Engineer: The target is a putative peptidoglycan-binding domain-containing protein from Oscillatoriales: MLDQRILERGSQGEEVKEIQQILLNMGYDLGKPGVDGTFGPETEAAVKNFQGDINLQYPEATVIMDGKVDRQTWFFLKKSRS

The starting nanobody, numbered sequentially along its chain, is: DVQLVESGGGLVQAGGSLRLSCAASGFTFSSYEMYWGRQAPGKGREWVSGIQPGGDSTAYASSVKGRFTISRDNAKNTLYLQMNNLKPEDTALYYCARAPTDGIYFFGFGRAHWGQGTQVTVSS

Here is the predicted structure of the unmutated complex.
């Protein structure tokens, strides 16, 4: 079973780069840092906006729009990868 | 030409209400998912609410749920945002936005087409 950590403001590393690339591919604004592996305020804002889209597309999900990548937000990020 | 023209903004005291409208033209309005977004000075654009083409499914940011209501009139090509119990933190430029393509476009906010916005200012 793969270990899924929560990503939030201050997180760094390859998992942060992964979610940043997915968000960028969907058009979310990551600001000037882009895909840098650092979970800054621009990445947090992009995750919040993505969470709003989740709740519109999947009303039963009721994701909390807190800008944190928990297990549910991870699921939808990986589901959107194409 | 796709055009989205927002109106209904203004200055209102805290606790008050405003109704925003967005007149849409240049595309088949009833076929598109639509959003409201907002941007306060020095911040990025924030997802506020979304509505599917038929009007049968809506979603709201946690900060506005219970106070704001998104709706659409597909016969008039118009999107609405009813804003009640307004707070100073709701002060922003409010944007109407259309999904990138018609039908179902999963996670469309990031690639949306935006209007020019209407200013909402809530005084304490």
């Amino acid at each position: 079973m793969l270990d899924q950590r929560i990503l939030e403001r201050g997180s760094q590393g390859e998992e942060v780069k992964e979610i940043q690339q997915i968000l960028l591919n969907m058009g979310y604004d990551l600001g000037k840092p882009g895909v840098d592996g650092t979970f800054g305020p621009e990445t947090e804002a992009a995750v919040k906006n993505f969470q709003g889209d989740i709740n519109l597309q999947y009303p039963e999900a009721t994701v909390i729009m807190d800008g944190k990548v928990d297990r549910q937000t991870w699921f939808f990020l990986k589901k959107s990868r194409s | 030409d796709v055009q989205l023209v927002e109106s209904g903004g203004g200055l209102v005291q805290a606790g008050g209400s405003l109704r925003l409208s967005c007149a849409a033209s240049g595309f088949t309005f009833s076929s598109y998912e639509m959003y409201w977004g907002r941007q306060a000075p020095g911040k990025g654009r924030e997802w506020v609410s979304g509505i599917q083409p038929g009007g049968d499914s809506t979603a709201y940011a946690s900060s506005v749920k219970g106070r704001f209501t998104i709706s659409r009139d597909n016969a008039k090509n118009t999107l609405y945002l009813q804003m009640n119990n307004l707070k100073p933190e709701d002060t922003a430029l409010y944007y109407c936005a259309r999904a990138p393509t018609d039908g179902i476009y999963f996670f469309g906010f990031g690639r949306a087409h935006w209007g020019q916005g209407t200013q909402v200012t809530v005084s304490s």

Analyst: All structures and binding outcomes here are computed predictions, not measurements.

Engineer: The first round is Ile51→Pro in the binder's CDR2, where isoleucine only grazes target Leu56. What happens?

Analyst: It scores far below the starting sequence, and no reliable binding pose emerges. Proline probably distorts the strand leading into the loop.

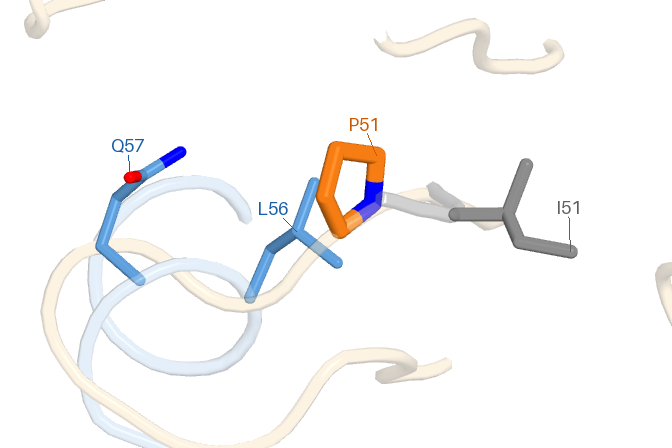
Ile51→Pro overlaid on the parent's pose, with the old side chain gray, the new one orange, and target Leu56 and Gln57 blue. These views use one predicted model apiece and draw its polar contacts as dashes; the text counts only contacts that most of the models share.

Engineer: What about Ile51→Val at that same lightly touching position?

Analyst: That scores above the start and becomes the parent sequence. Valine also just brushes target Leu56, while binder Gly108 gains a backbone hydrogen bond to target Asp53 and binder Glu33 stops packing against Leu56. Valine suits a strand and may let the loops settle differently.

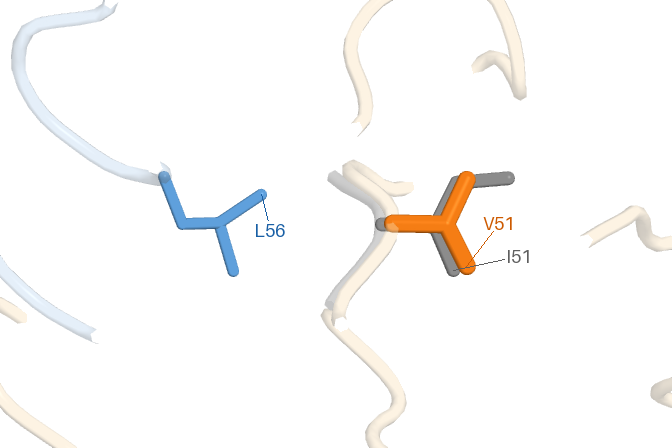
Ile51→Val beside target Leu56.

Engineer: And Ser57→Arg in CDR2? Serine hardly reaches target Leu56 and Pro59.

Analyst: It scores far above the parent and is carried forward. Arginine lies against both residues and hydrogen-bonds to the target backbone at Asn55 and Leu56. Its length probably brings hydrogen-bond donors to exposed carbonyls near the helix end.

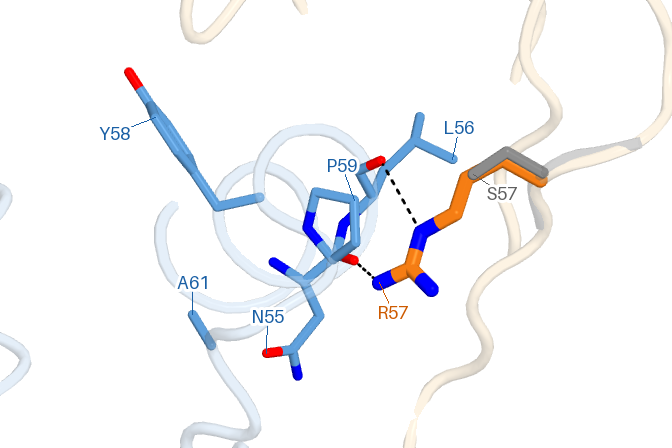
Ser57→Arg with target Asn55, Leu56, Tyr58 and Pro59.

Engineer: Next is Gln52→Ile + Ala99→Leu. Gln52, in CDR2, rests on target Leu56 and bonds to its backbone; Ala99, in CDR3, has no steady target contact.

Analyst: The pair lands far below the parent, without a dependable pose. Either a lost hydrogen bond or crowding at the CDR3 base could be responsible; this round cannot separate them.

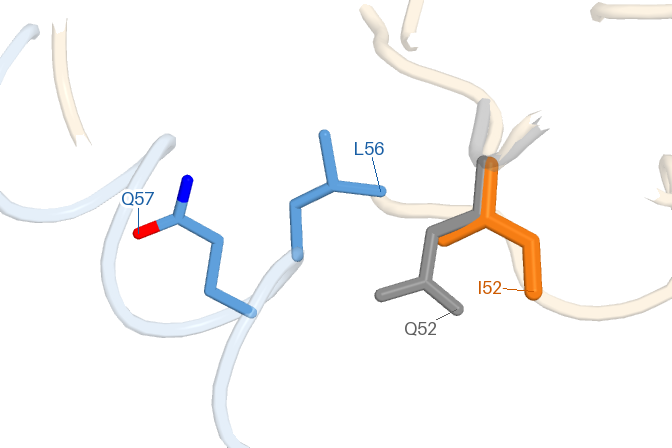
Gln52→Ile overlaid on the parent's pose near target Leu56 and Gln57.

Engineer: How about Gln52→Ile + Phe106→Lys? Gln52 meets target Leu56 as before, and CDR3's Phe106 leans on target Gln57 and Tyr58.

Analyst: This pair scores above the parent, and both mutations stay. Ile52 keeps the Leu56 packing. Lys106 hydrogen-bonds to target Gln57, Lys79, Ser80 and Ser82, mostly through its own backbone, and binder Gly103 and Ile104 also bond to Ser82. CDR3 may fit the target's tail better, but neither mutation can take sole credit.

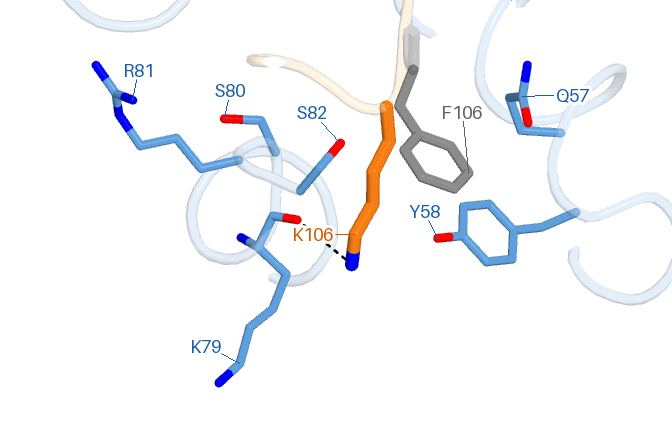
Phe106→Lys with target Gln57, Tyr58 and Lys79 through Ser82.

Engineer: In CDR3, Arg111 sits against target Met26. What does Arg111→Glu do?

Analyst: The variant falls below the parent. Glutamate still touches Met26, but binder Gly103 and Ile104 lose their bonds to target Ser82. A negative charge may be less welcome on a loop that also meets target Asp53.

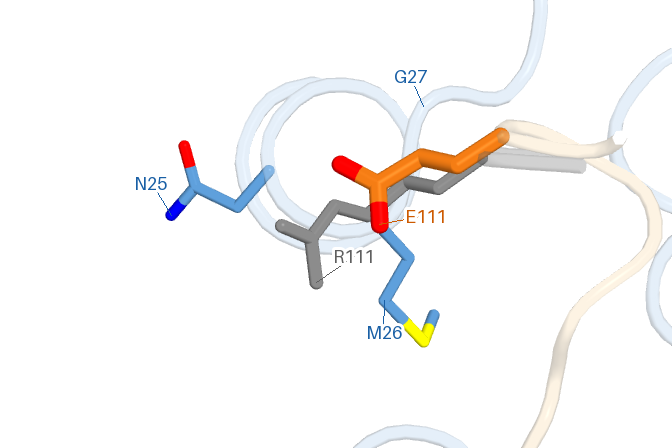
Arg111→Glu near target Asn25, Met26 and Gly27.

Engineer: And Ala99→Leu alone, where alanine makes no lasting target contact?

Analyst: It scores far below the parent. Leucine makes no steady contact either, yet binder Trp47 loses its packing against target Asp53. The bulk probably disturbs the CDR3 base, which could also explain the earlier pairing with Gln52→Ile.

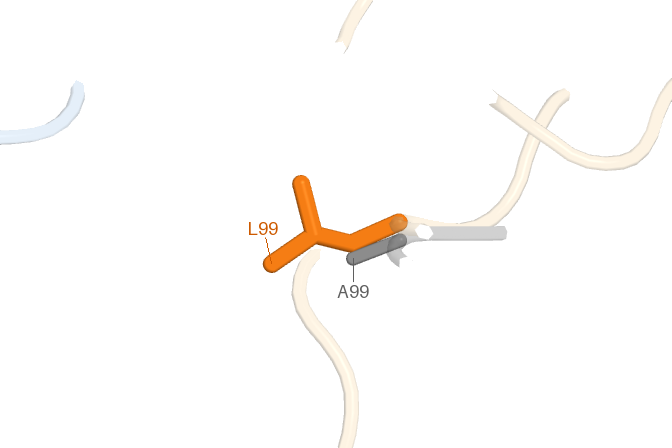
Ala99→Leu, with no target residue close enough to draw.

Engineer: Now Phe107→Lys in CDR3. The ring nestles among target Met26, Phe50, Asp53, Ile54, Gln57, Tyr58, Phe76 and Ser80.

Analyst: The result is far below the parent. Lysine only skims Met26, Asp53 and Gln57. This largely hydrophobic pocket probably cannot repay the cost of stripping water from a charge.

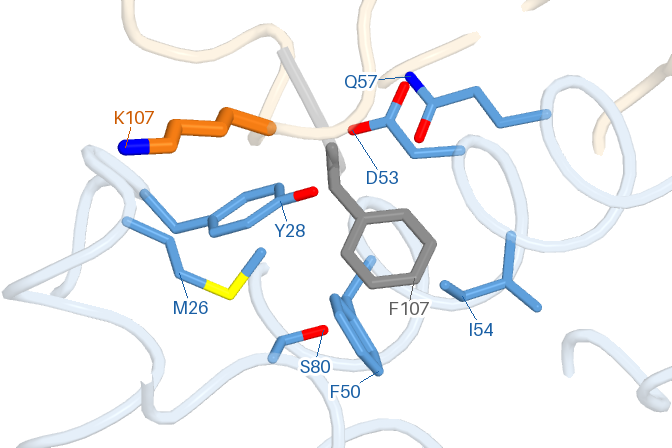
Phe107→Lys with target Met26, Phe50, Asp53, Ile54 and Gln57.

Engineer: How does Phe107→Leu fare in the same pocket?

Analyst: Below the parent, though less severely than lysine. Leucine keeps much of the packing but misses target Tyr58, Phe76 and Ser80. Hydrophobicity seems to help, with the ring's size needed to fill the site.

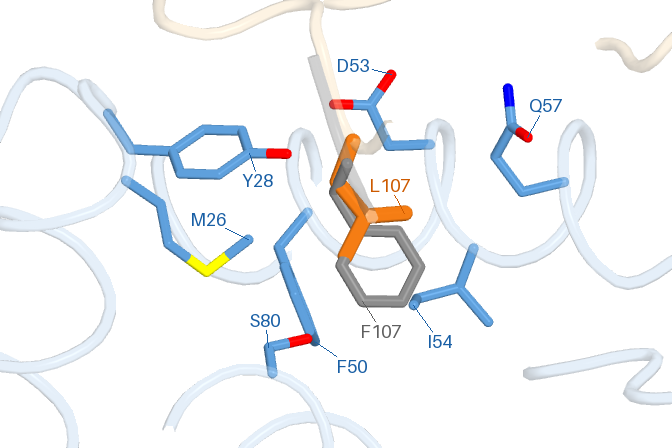
Phe107→Leu with target Met26, Phe50, Ile54 and Ser80.

Engineer: What of Gly110→Ala? This CDR3 glycine lightly touches target Met26, Gly27, Tyr28 and Asp53.

Analyst: It comes in below the parent. Alanine packs against Gly27 and Tyr28, but binder Glu33 loses its hydrogen bond to target Gln57. The loop may need glycine's flexibility or small size more than extra packing.

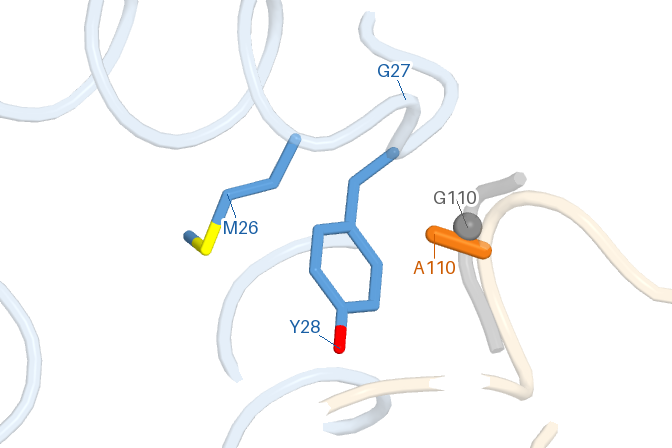
Gly110→Ala beside target Met26, Gly27 and Tyr28.

Engineer: Back in CDR2, Thr58 just brushes target Leu56. What comes of Thr58→His?

Analyst: It scores about level with the parent, so threonine stays. Histidine is equally peripheral. The bonds from binder Gly103 and Ile104 to target Ser82 disappear here too, so their loss alone probably explains little.

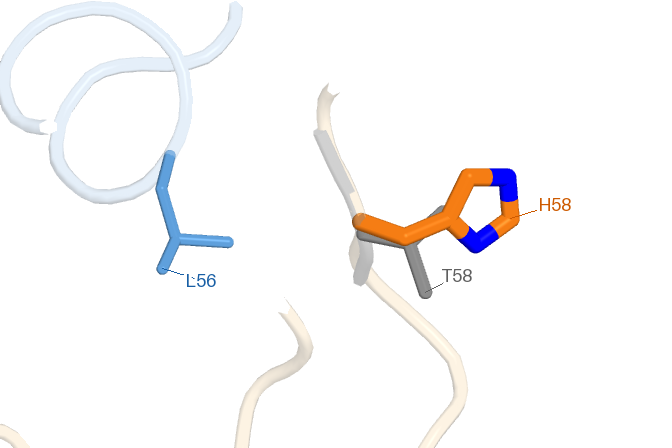
Thr58→His near target Leu56.

Engineer: Consider Arg57→Gly + Arg111→Leu. Arg57 bonds to target Leu56's backbone and rests on target Pro59, while Arg111 contacts target Met26.

Analyst: Together they score far below the parent, with no trustworthy pose. Losing the reach of Arg57 is a plausible cause, but neither mutation is isolated.

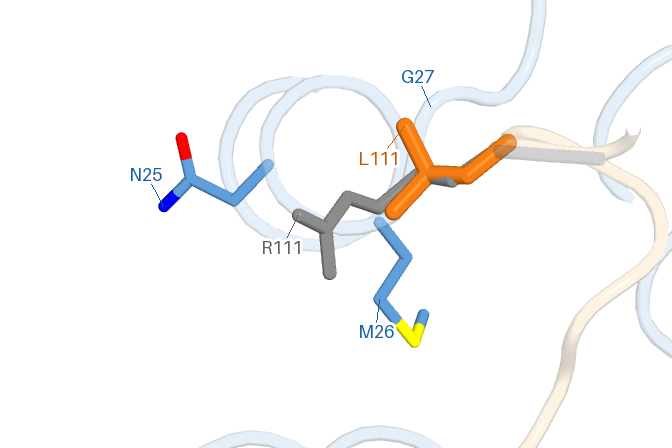
Arg111→Leu near target Asn25, Met26 and Gly27.

Engineer: What about Gly50→Ile in CDR2, where glycine scarcely meets target Leu56?

Analyst: That drops far below the parent. The pose is too uncertain for contacts to explain why, though a branched side chain may crowd the space around Leu56.

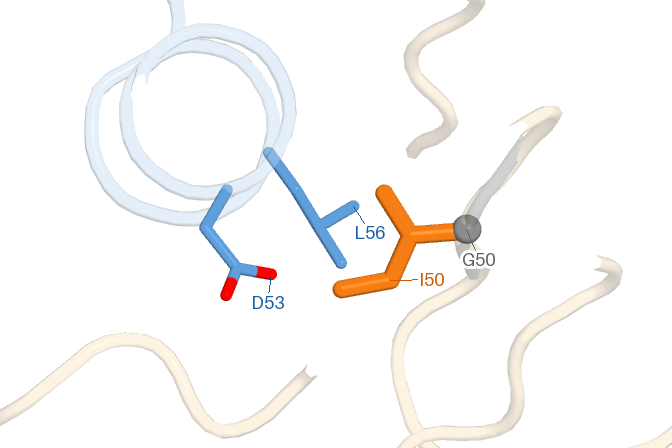
Gly50→Ile overlaid on the parent's pose near target Asp53 and Leu56.

Engineer: And Lys106→His? Lysine engages target Gln57 and Lys79 through Ser82.

Analyst: The two score about the same, and lysine is retained. Histidine merely grazes Gln57, while binder Gly108 gains a backbone bond to target Asp53. Lysine's tail contacts therefore look dispensable or replaceable.

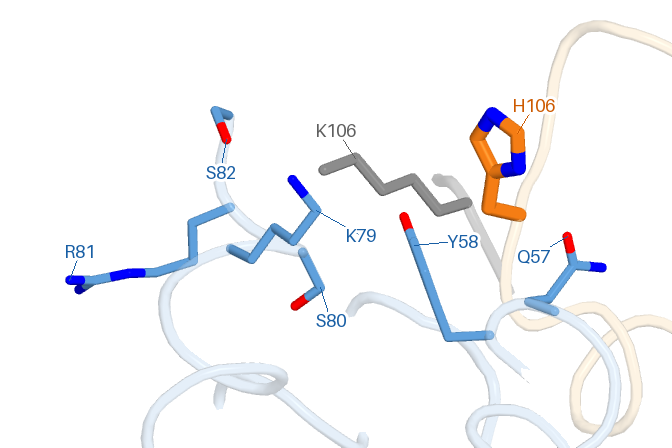
Lys106→His with target Gln57, Tyr58 and Lys79 through Ser82.

Engineer: What does Phe107→Arg do, where the ring fills the pocket around target Phe50 and Ile54?

Analyst: It puts the design far below the parent. Arginine makes only glancing contact with target Met26. As with lysine, the pocket appears to reject a charge, despite target Asp53 nearby.

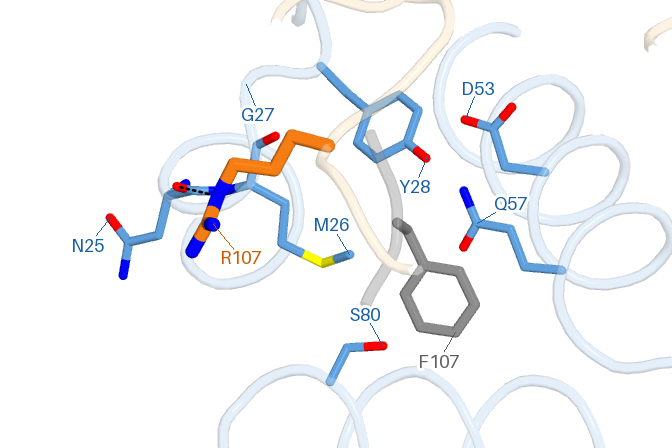
Phe107→Arg with target Met26, Tyr28, Asp53 and Gln57.

Engineer: And Arg57→Ser, where arginine contacts target Leu56's backbone and Pro59?

Analyst: The reversion scores far below the parent. Serine hardly reaches either residue, and binder Trp47 loses its hydrogen bond and packing with target Asp53. This mirrors the earlier gain and suggests arginine steadies the wider interface.

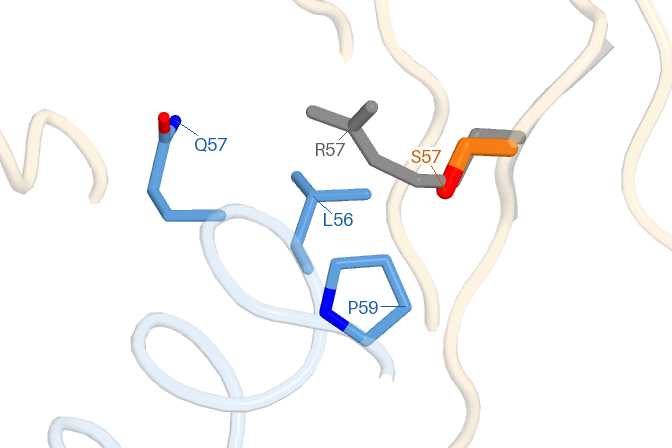
Arg57→Ser with target Leu56, Gln57 and Pro59.

Engineer: Which design is best overall?

Analyst: Ile51→Val + Gln52→Ile + Ser57→Arg + Phe106→Lys scores far above the start, with a confidently predicted interface. Its sequence is: DVQLVESGGGLVQAGGSLRLSCAASGFTFSSYEMYWGRQAPGKGREWVSGVIPGGDRTAYASSVKGRFTISRDNAKNTLYLQMNNLKPEDTALYYCARAPTDGIYKFGFGRAHWGQGTQVTVSS

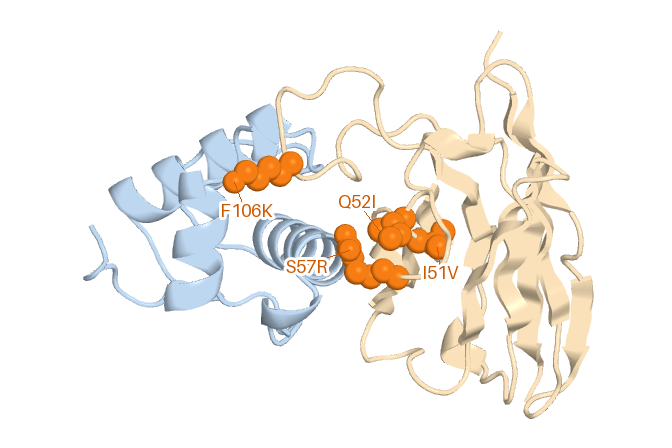
The final complex, with the target pale blue, the binder pale orange and the mutated side chains as orange spheres.

Engineer: So what does this target want from a binder?

Analyst: The predictions favor a large aromatic residue at binder position 107, filling the pocket lined by target Met26, Phe50, Ile54, Tyr58 and Phe76, and arginine at binder position 57, reaching target Leu56's backbone. Binder Tyr35, Ile52 and Ala59 surround that leucine, while binder Trp47 and Phe109 engage target Asn49 and Asp53, though these residues' individual contributions are untested.

Within the binder, the predictions also favor valine at 51, small residues at 50, 99 and 110, and arginine over glutamate at 111, with histidine tolerated at 58 and 106. They argue against a positive charge at 107, a short side chain at 57, proline at 51 and bulk at the loop bases.